Interviewer: Which surface of the target does this nanobody cover?

Designer: The target is a DUF4826 domain-containing protein from Pseudoalteromonas luteoviolacea. The binder covers a largely hydrophobic patch made of short strands, the loop between them and neighbouring helices. All the structures and binding effects here come from computation rather than experiment.

Interviewer: Here are the sequences, each numbered consecutively rather than by an antibody scheme.

Target: MSNSQQQKSLQSWQREQLHVAQRYLAEKGIITNKVIEKECRILPPALAIWRLEDQKGKGYWAVSGQVPTDAVEVKVANTARDVLRHLSFQWQLKADGIMSSGIKDKTQVDFANLLVNKAHDIYAIYDNDKLWANVAS

Starting binder: QVQLQESGGGLVQAGGSLRLSCVASGRTIYGDSMVWFRQAPGKERKFVAAIALSTTKYAESVKGRFTISRDNAKNTVHLQMNSLKPEDTAVYYCHSLNFVTMGEYWGKGTQVTVSS

Computed backbone of the complex, before any changes:
Amino acid sequence: MSNSQQQKSLQSWQREQLHVAQRYLAEKGIITNKVIEKECRILPPALAIWRLEDQKGKGYWAVSGQVPTDAVEVKVANTARDVLRHLSFQWQLKADGIMSSGIKDKTQVDFANLLVNKAHDIYAIYDNDKLWANVAS
Amino acid sequence: QVQLQESGGGLVQAGGSLRLSCVASGRTIYGDSMVWFRQAPGKERKFVAAIALSTTKYAESVKGRFTISRDNAKNTVHLQMNSLKPEDTAVYYCHSLNFVTMGEYWGKGTQVTVSS
Repeated sequence: MSNSQQQKSLQSWQREQLHVAQRYLAEKGIITNKVIEKECRILPPALAIWRLEDQKGKGYWAVSGQVPTDAVEVKVANTARDVLRHLSFQWQLKADGIMSSGIKDKTQVDFANLLVNKAHDIYAIYDNDKLWANVAS
Repeated sequence: QVQLQESGGGLVQAGGSLRLSCVASGRTIYGDSMVWFRQAPGKERKFVAAIALSTTKYAESVKGRFTISRDNAKNTVHLQMNSLKPEDTAVYYCHSLNFVTMGEYWGKGTQVTVSS
């Protein structure tokens, strides 16, 4: 029995999440046409980290899944591990900005709480040295 | 190298419940995507439920009836199956995907049979 054909729902999730990431970049005027598969990491259904290039070869990291969709230029993070650290800090800063504002409704508070919760989740992966042992990054 | 061992399958009448367990050995599954699949006789293996970190996802056919959970202290994933129907009859497989290595592992499966 071939197990690779039986994973179609995970492959469908993976394709959908790649499209989400590429659409996010396209909305910012960045058309990506290359995926650097060796550097990508997926954690269905929670998270995918994409290493992408635009038509001129400029590199990007993007994340999608049950997290805020986000993207950064490759220069701010050398590895998928570093992306987790970078975004964890950025999402916490964004959440603090929301909670420190003078006017916020329940939707904004809920989003800030989501940012903090997801930031903690991805930082826990980043910070687990045993998980990353024997990976040169 | 990870080994996955499913248990908790068996014969149950429609409307009944079963709790499946998948015990992992070889390394901690904290950084893994853990997925239950099932395969009915003569059919393709289909997605049932997944868990990674604090996030879960369910196939529509089992939503509200099945609950996936993880016990990191015991390195175990569970599938609580309630309100079972004859169409839930299948071999249930545990699957892991490691986030860092992208390595995949499968258990050998456990039979669930739901009689009318």

Each variant is compared with the template, the best design so far. Take F99I in CDR3, where the binder's Phe99 touches the target's Arg41, Ile42, Leu43, Leu47, Ile49, Ile125 and Trp132. Is recognition predicted to improve?

Designer: No, predicted recognition is unaffected, so the template stands. Ile99 keeps Arg41, Leu43 and Ile125 and gains a backbone hydrogen bond to Arg41, while the binder's Leu97 loses Ile42. The new bond may offset the reduced packing.

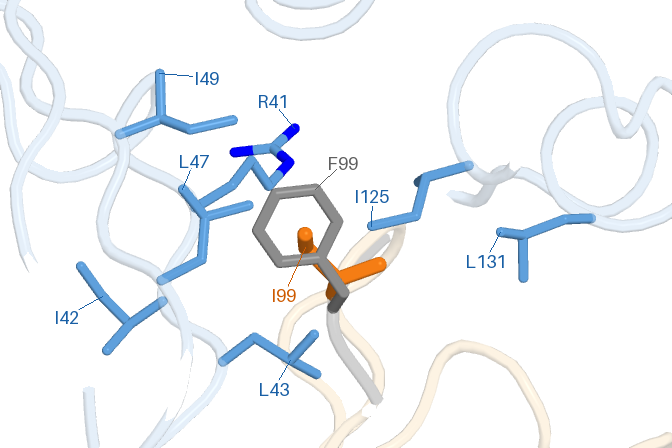
F99I near target Arg41, Leu43 and Ile125, with the old side chain gray, the new one orange and target residues blue. Each close-up shows one of several predicted models, with close polar atoms joined by dashes; the text goes by what most predictions agree on, which may be fewer bonds.

Interviewer: In CDR2, Leu53 rests on the target's Leu43 and Ile125. What's the computed verdict on L53F?

Designer: Indifferent: no real change in predicted binding, and Leu53 stays. Phe53 meets the same residues, so either hydrophobic side chain seems to serve.

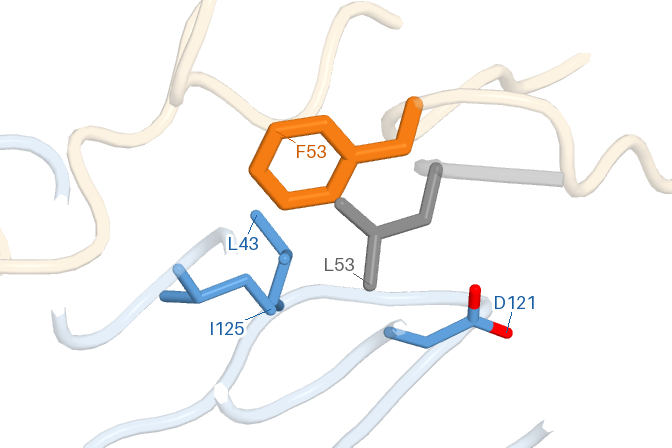
L53F beside target Leu43, Asp121 and Ile125.

Interviewer: Leu97, in CDR3, lies against the target's Ile42 and Pro44. Is predicted binding better after L97F, or not?

Designer: It's worse, so we keep leucine. Phe97 only grazes those residues, and the binder's Ser33 loses its packing against Leu43. A rigid ring probably fits this space less well.

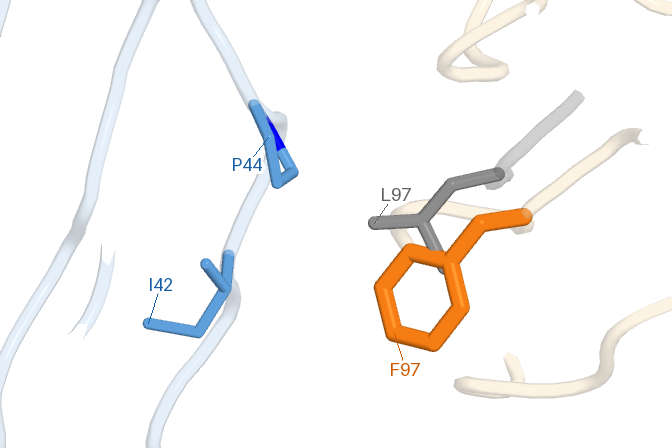
L97F beside target Ile42 and Pro44.

Interviewer: Ser54, in CDR2, has no consistent contact with the target. Evaluate the expected effect of S54E on affinity.

Designer: There's no discernible effect on predicted affinity, and the mutation is dropped. Glu54 finds no lasting partner either, so its charge presumably stays in solvent.

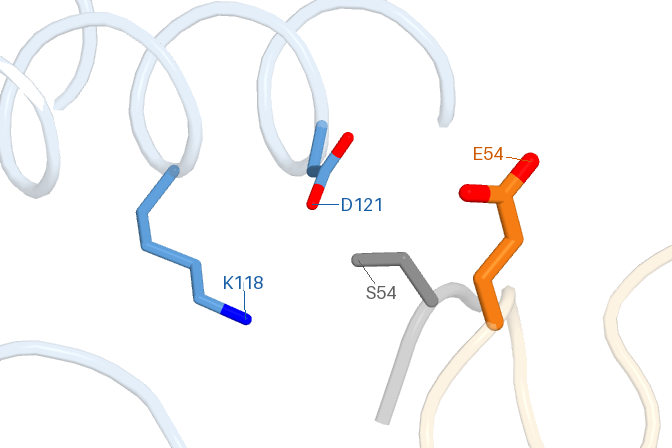
S54E with target Lys118 and Asp121.

Interviewer: Y30H and S33Q come together in CDR1. Tyr30 brushes the target's Asn128, while Ser33 contacts Leu43 and Pro44 and hydrogen-bonds to the Pro44 backbone. Would you tag the prediction better, worse or tie?

Designer: Worse, by a long way, so neither is kept. The variant has no reliable pose from which to read contacts. Glutamine may be too long for serine's place, but the two effects can't be separated.

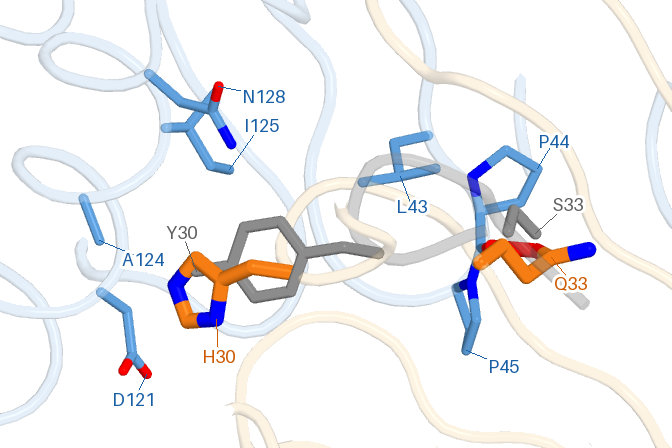
Y30H and S33Q near target Leu43, Pro44, Ile125 and Asn128.

Interviewer: Now G31N with S33K. Gly31 lightly touches the target's Leu43 and Leu131, and Ser33 has its bond to Pro44. Does the pair improve modelled recognition?

Designer: No, modelled recognition worsens sharply, and the template is unchanged. Again the binder can't be placed with confidence. A long, charged lysine could be awkward against Leu43 and Pro44, though Asn31 may contribute.

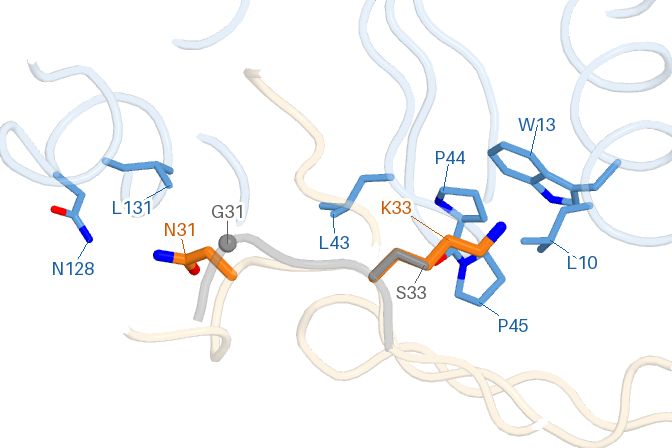
G31N and S33K, overlaid on the template's pose, near target Leu43, Pro44 and Leu131.

Interviewer: What's the computed verdict on Y30F, starting from Tyr30's faint contact with the target's Asn128?

Designer: Favorable: stronger predicted binding, and this becomes the template. Phe30 settles against Ala124 and Ile125 on a target helix. Removing the hydroxyl probably lets the ring sit more comfortably on those nonpolar side chains.

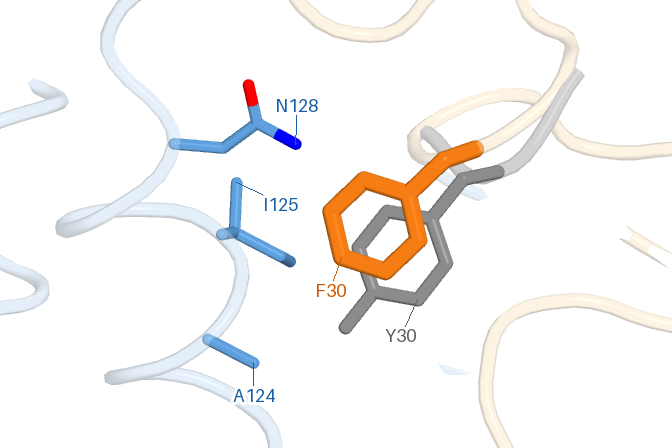
Y30F beside target Ala124, Ile125 and Asn128.

Interviewer: In this template, Val100 of CDR3 makes a backbone hydrogen bond to the target's Arg41 and leans on Leu131 and Trp132. Is binding expected to be better after V100R?

Designer: No, the prediction is worse, so arginine isn't adopted. Arg100 keeps those contacts and adds hydrogen bonds to the backbone of Leu131 and Ala133, so the contacts don't explain the loss. Fitting a large, charged group here may cost more than the bonds return.

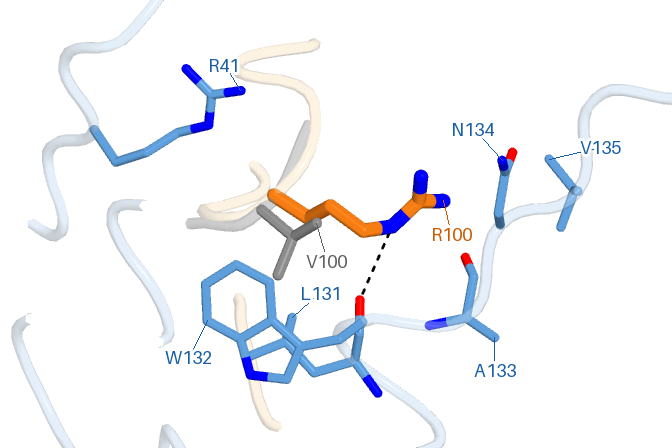
V100R near target Arg41, Leu131, Trp132 and Ala133.

Interviewer: From the same valine, with the same partners, evaluate the computed effect of V100A.

Designer: Predicted affinity increases, and Ala100 joins Phe30 in the template. The Arg41 bond and the packing on Leu131 and Trp132 persist, so no new contact accounts for the gain. Perhaps a methyl group fills the spot with less crowding.

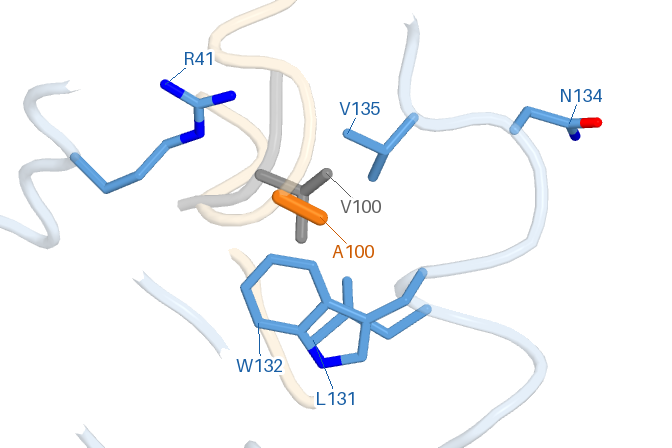
V100A near target Arg41, Leu131 and Trp132.

Interviewer: Next is F99I with M102L, both in CDR3. Phe99 still spans the target's strands, Ile125 and Trp132, and Met102 touches Arg41 and Ile42. Is the prediction better, worse or a tie?

Designer: Better, and both mutations enter the template. Ile99 makes a backbone hydrogen bond to Arg41 and contacts Leu43 and Ile125, while Leu102 retains only Arg41. The loop may sit more neatly along the strand. F99I alone was neutral, but on a different template, and M102L isn't tested alone, so neither can take the credit.

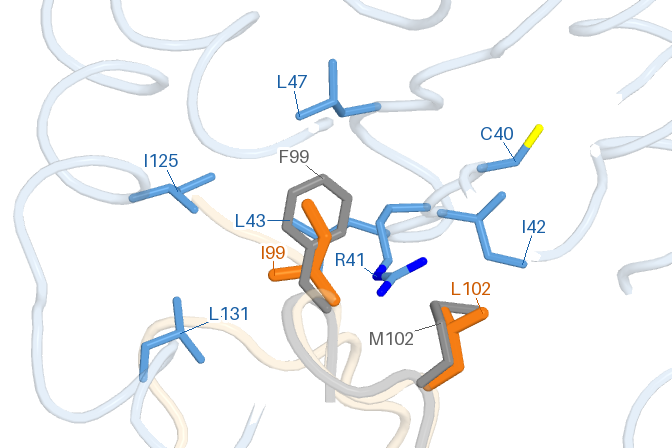
F99I and M102L near target Arg41, Ile42, Leu43 and Ile125.

Interviewer: Return to Leu53, against the target's Leu43 and Ile125. Does L53K improve predicted recognition?

Designer: No, predicted recognition falls steeply, and leucine remains. No dependable pose emerges. Since phenylalanine was tolerated, the likely trouble is putting a charge against hydrophobic side chains.

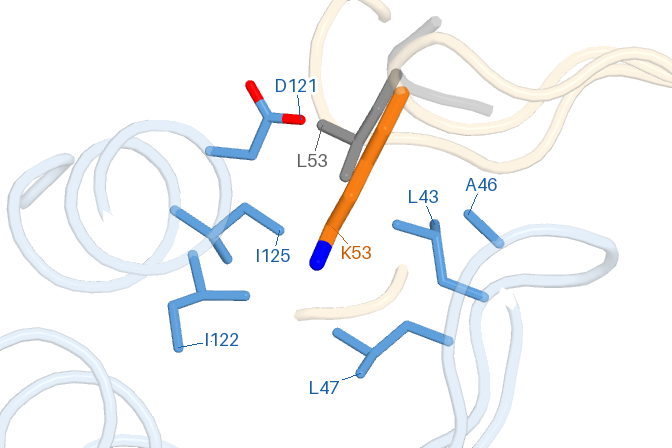
L53K, overlaid on the template's pose, near target Leu43, Asp121 and Ile125.

Interviewer: Ala100 has its backbone bond to the target's Arg41 and its methyl against Leu131 and Trp132. What's the computed verdict on A100G?

Designer: Very unfavorable: much weaker predicted binding, so alanine stays. Gly100 keeps the bond but loses the packing, although the binder's Ile99 now reaches Trp132. Glycine may also loosen the loop. With valine and arginine both behind alanine, this spot seems to want a small nonpolar side chain.

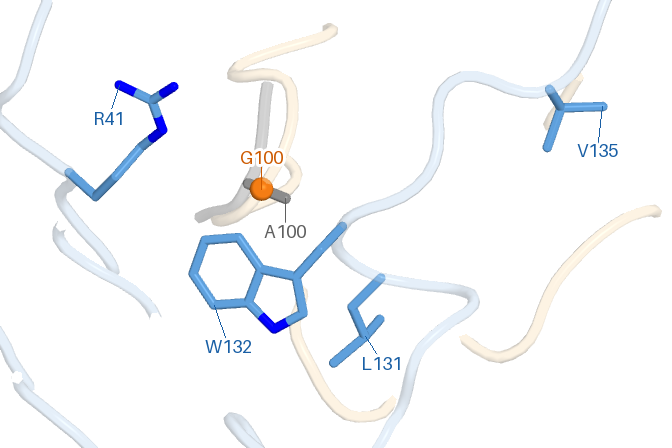
A100G near target Arg41, Leu131 and Trp132.

Interviewer: Gly31 only skims the target's Leu43 and Leu131. Is modelled binding better after G31L, or not?

Designer: Not better; it's about the same, and glycine is retained. Leu31 reaches Ile125, Asn128 and Leu131, and the binder's Leu53 picks up Asp121, but Phe30 loses Ala124 and Ile125. The neighbours appear to compete for one surface.

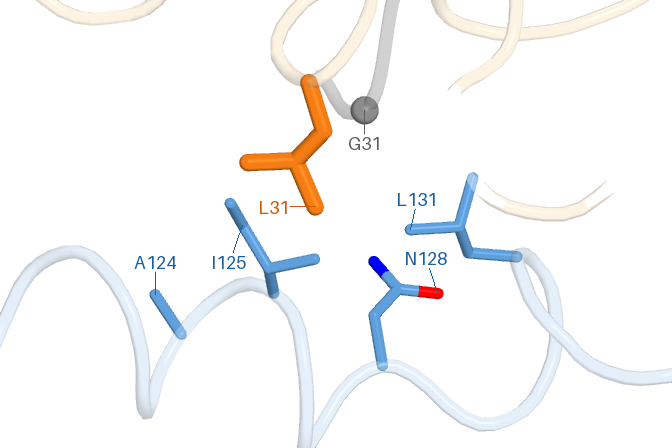
G31L near target Ala124, Ile125, Asn128 and Leu131.

Interviewer: Ala52, in CDR2, sits against the target's Leu43. Evaluate the expected effect of A52W on affinity.

Designer: Predicted affinity decreases greatly, so the template holds. The binder shifts, with Trp52 on Ala46 and Leu47. Its Leu53 touches Asp121, Ser54 hydrogen-bonds to Asp121, and Thr55 to Lys118. But packing is lost between Ser33 and Pro44, Leu53 and Leu43, and Thr55 and Pro45. The bulky ring probably pries the binder off the central patch, and the new bonds don't seem to compensate.

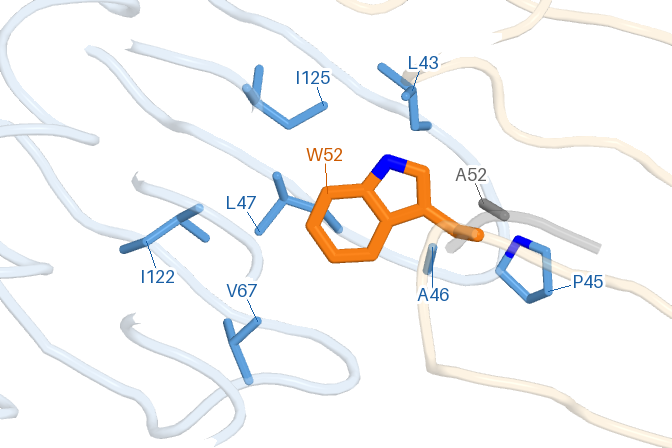
A52W near target Leu43, Pro45, Ala46 and Leu47.

Interviewer: Consider S33I, replacing the serine that nestles against the target's Leu43 and Pro44 and bonds to the Pro44 backbone. Is the prediction better, worse or a tie?

Designer: Far worse, with no trustworthy pose, and serine stays. Here the position changes alone. Isoleucine adds bulk and lacks a hydroxyl, and either could matter. A need for a small hydrogen-bond donor would also fit the glutamine and lysine variants.

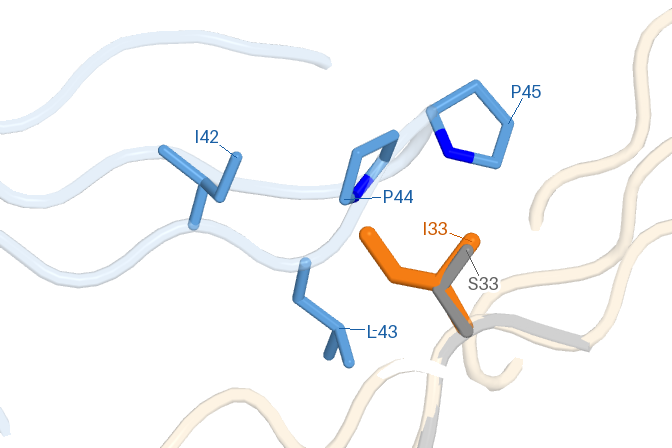
S33I, overlaid on the template's pose, near target Leu43, Pro44 and Pro45.

Interviewer: Which design comes out best overall?

Designer: The one carrying Y30F, F99I, V100A and M102L. It is predicted to bind far better than the starting nanobody, with a confidently modelled interface.

Final binder: QVQLQESGGGLVQAGGSLRLSCVASGRTIFGDSMVWFRQAPGKERKFVAAIALSTTKYAESVKGRFTISRDNAKNTVHLQMNSLKPEDTAVYYCHSLNIATLGEYWGKGTQVTVSS

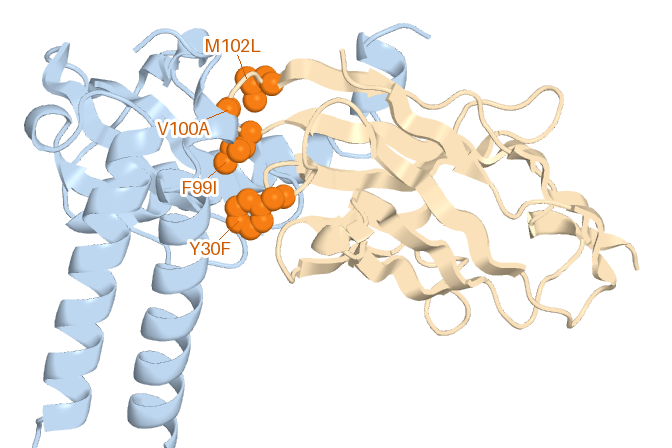
The final complex, with the target pale blue, the binder pale orange and side chains that differ from the start as orange spheres.

Interviewer: So what does this target want from a binder?

Designer: The predictions favor a close, mostly nonpolar fit over the target's Arg41 to Pro45, Ile125, Leu131 and Trp132. On the binder, that means serine at 33 to bond with Pro44, a small residue at 52, leucine or phenylalanine at 53, and leucine at 97. Phenylalanine at 30 covers Ala124 and Ile125. In CDR3 they favor Ile99 and Leu102 together, and alanine at 100, with the backbones of 99 and 100 bonding to Arg41.

They disfavor larger residues at 33, big rings at 52 and 97, lysine at 53, and arginine or glycine at 100. Extra contacts or hydrogen bonds bring no predicted gain in these variants when they come at the expense of existing packing.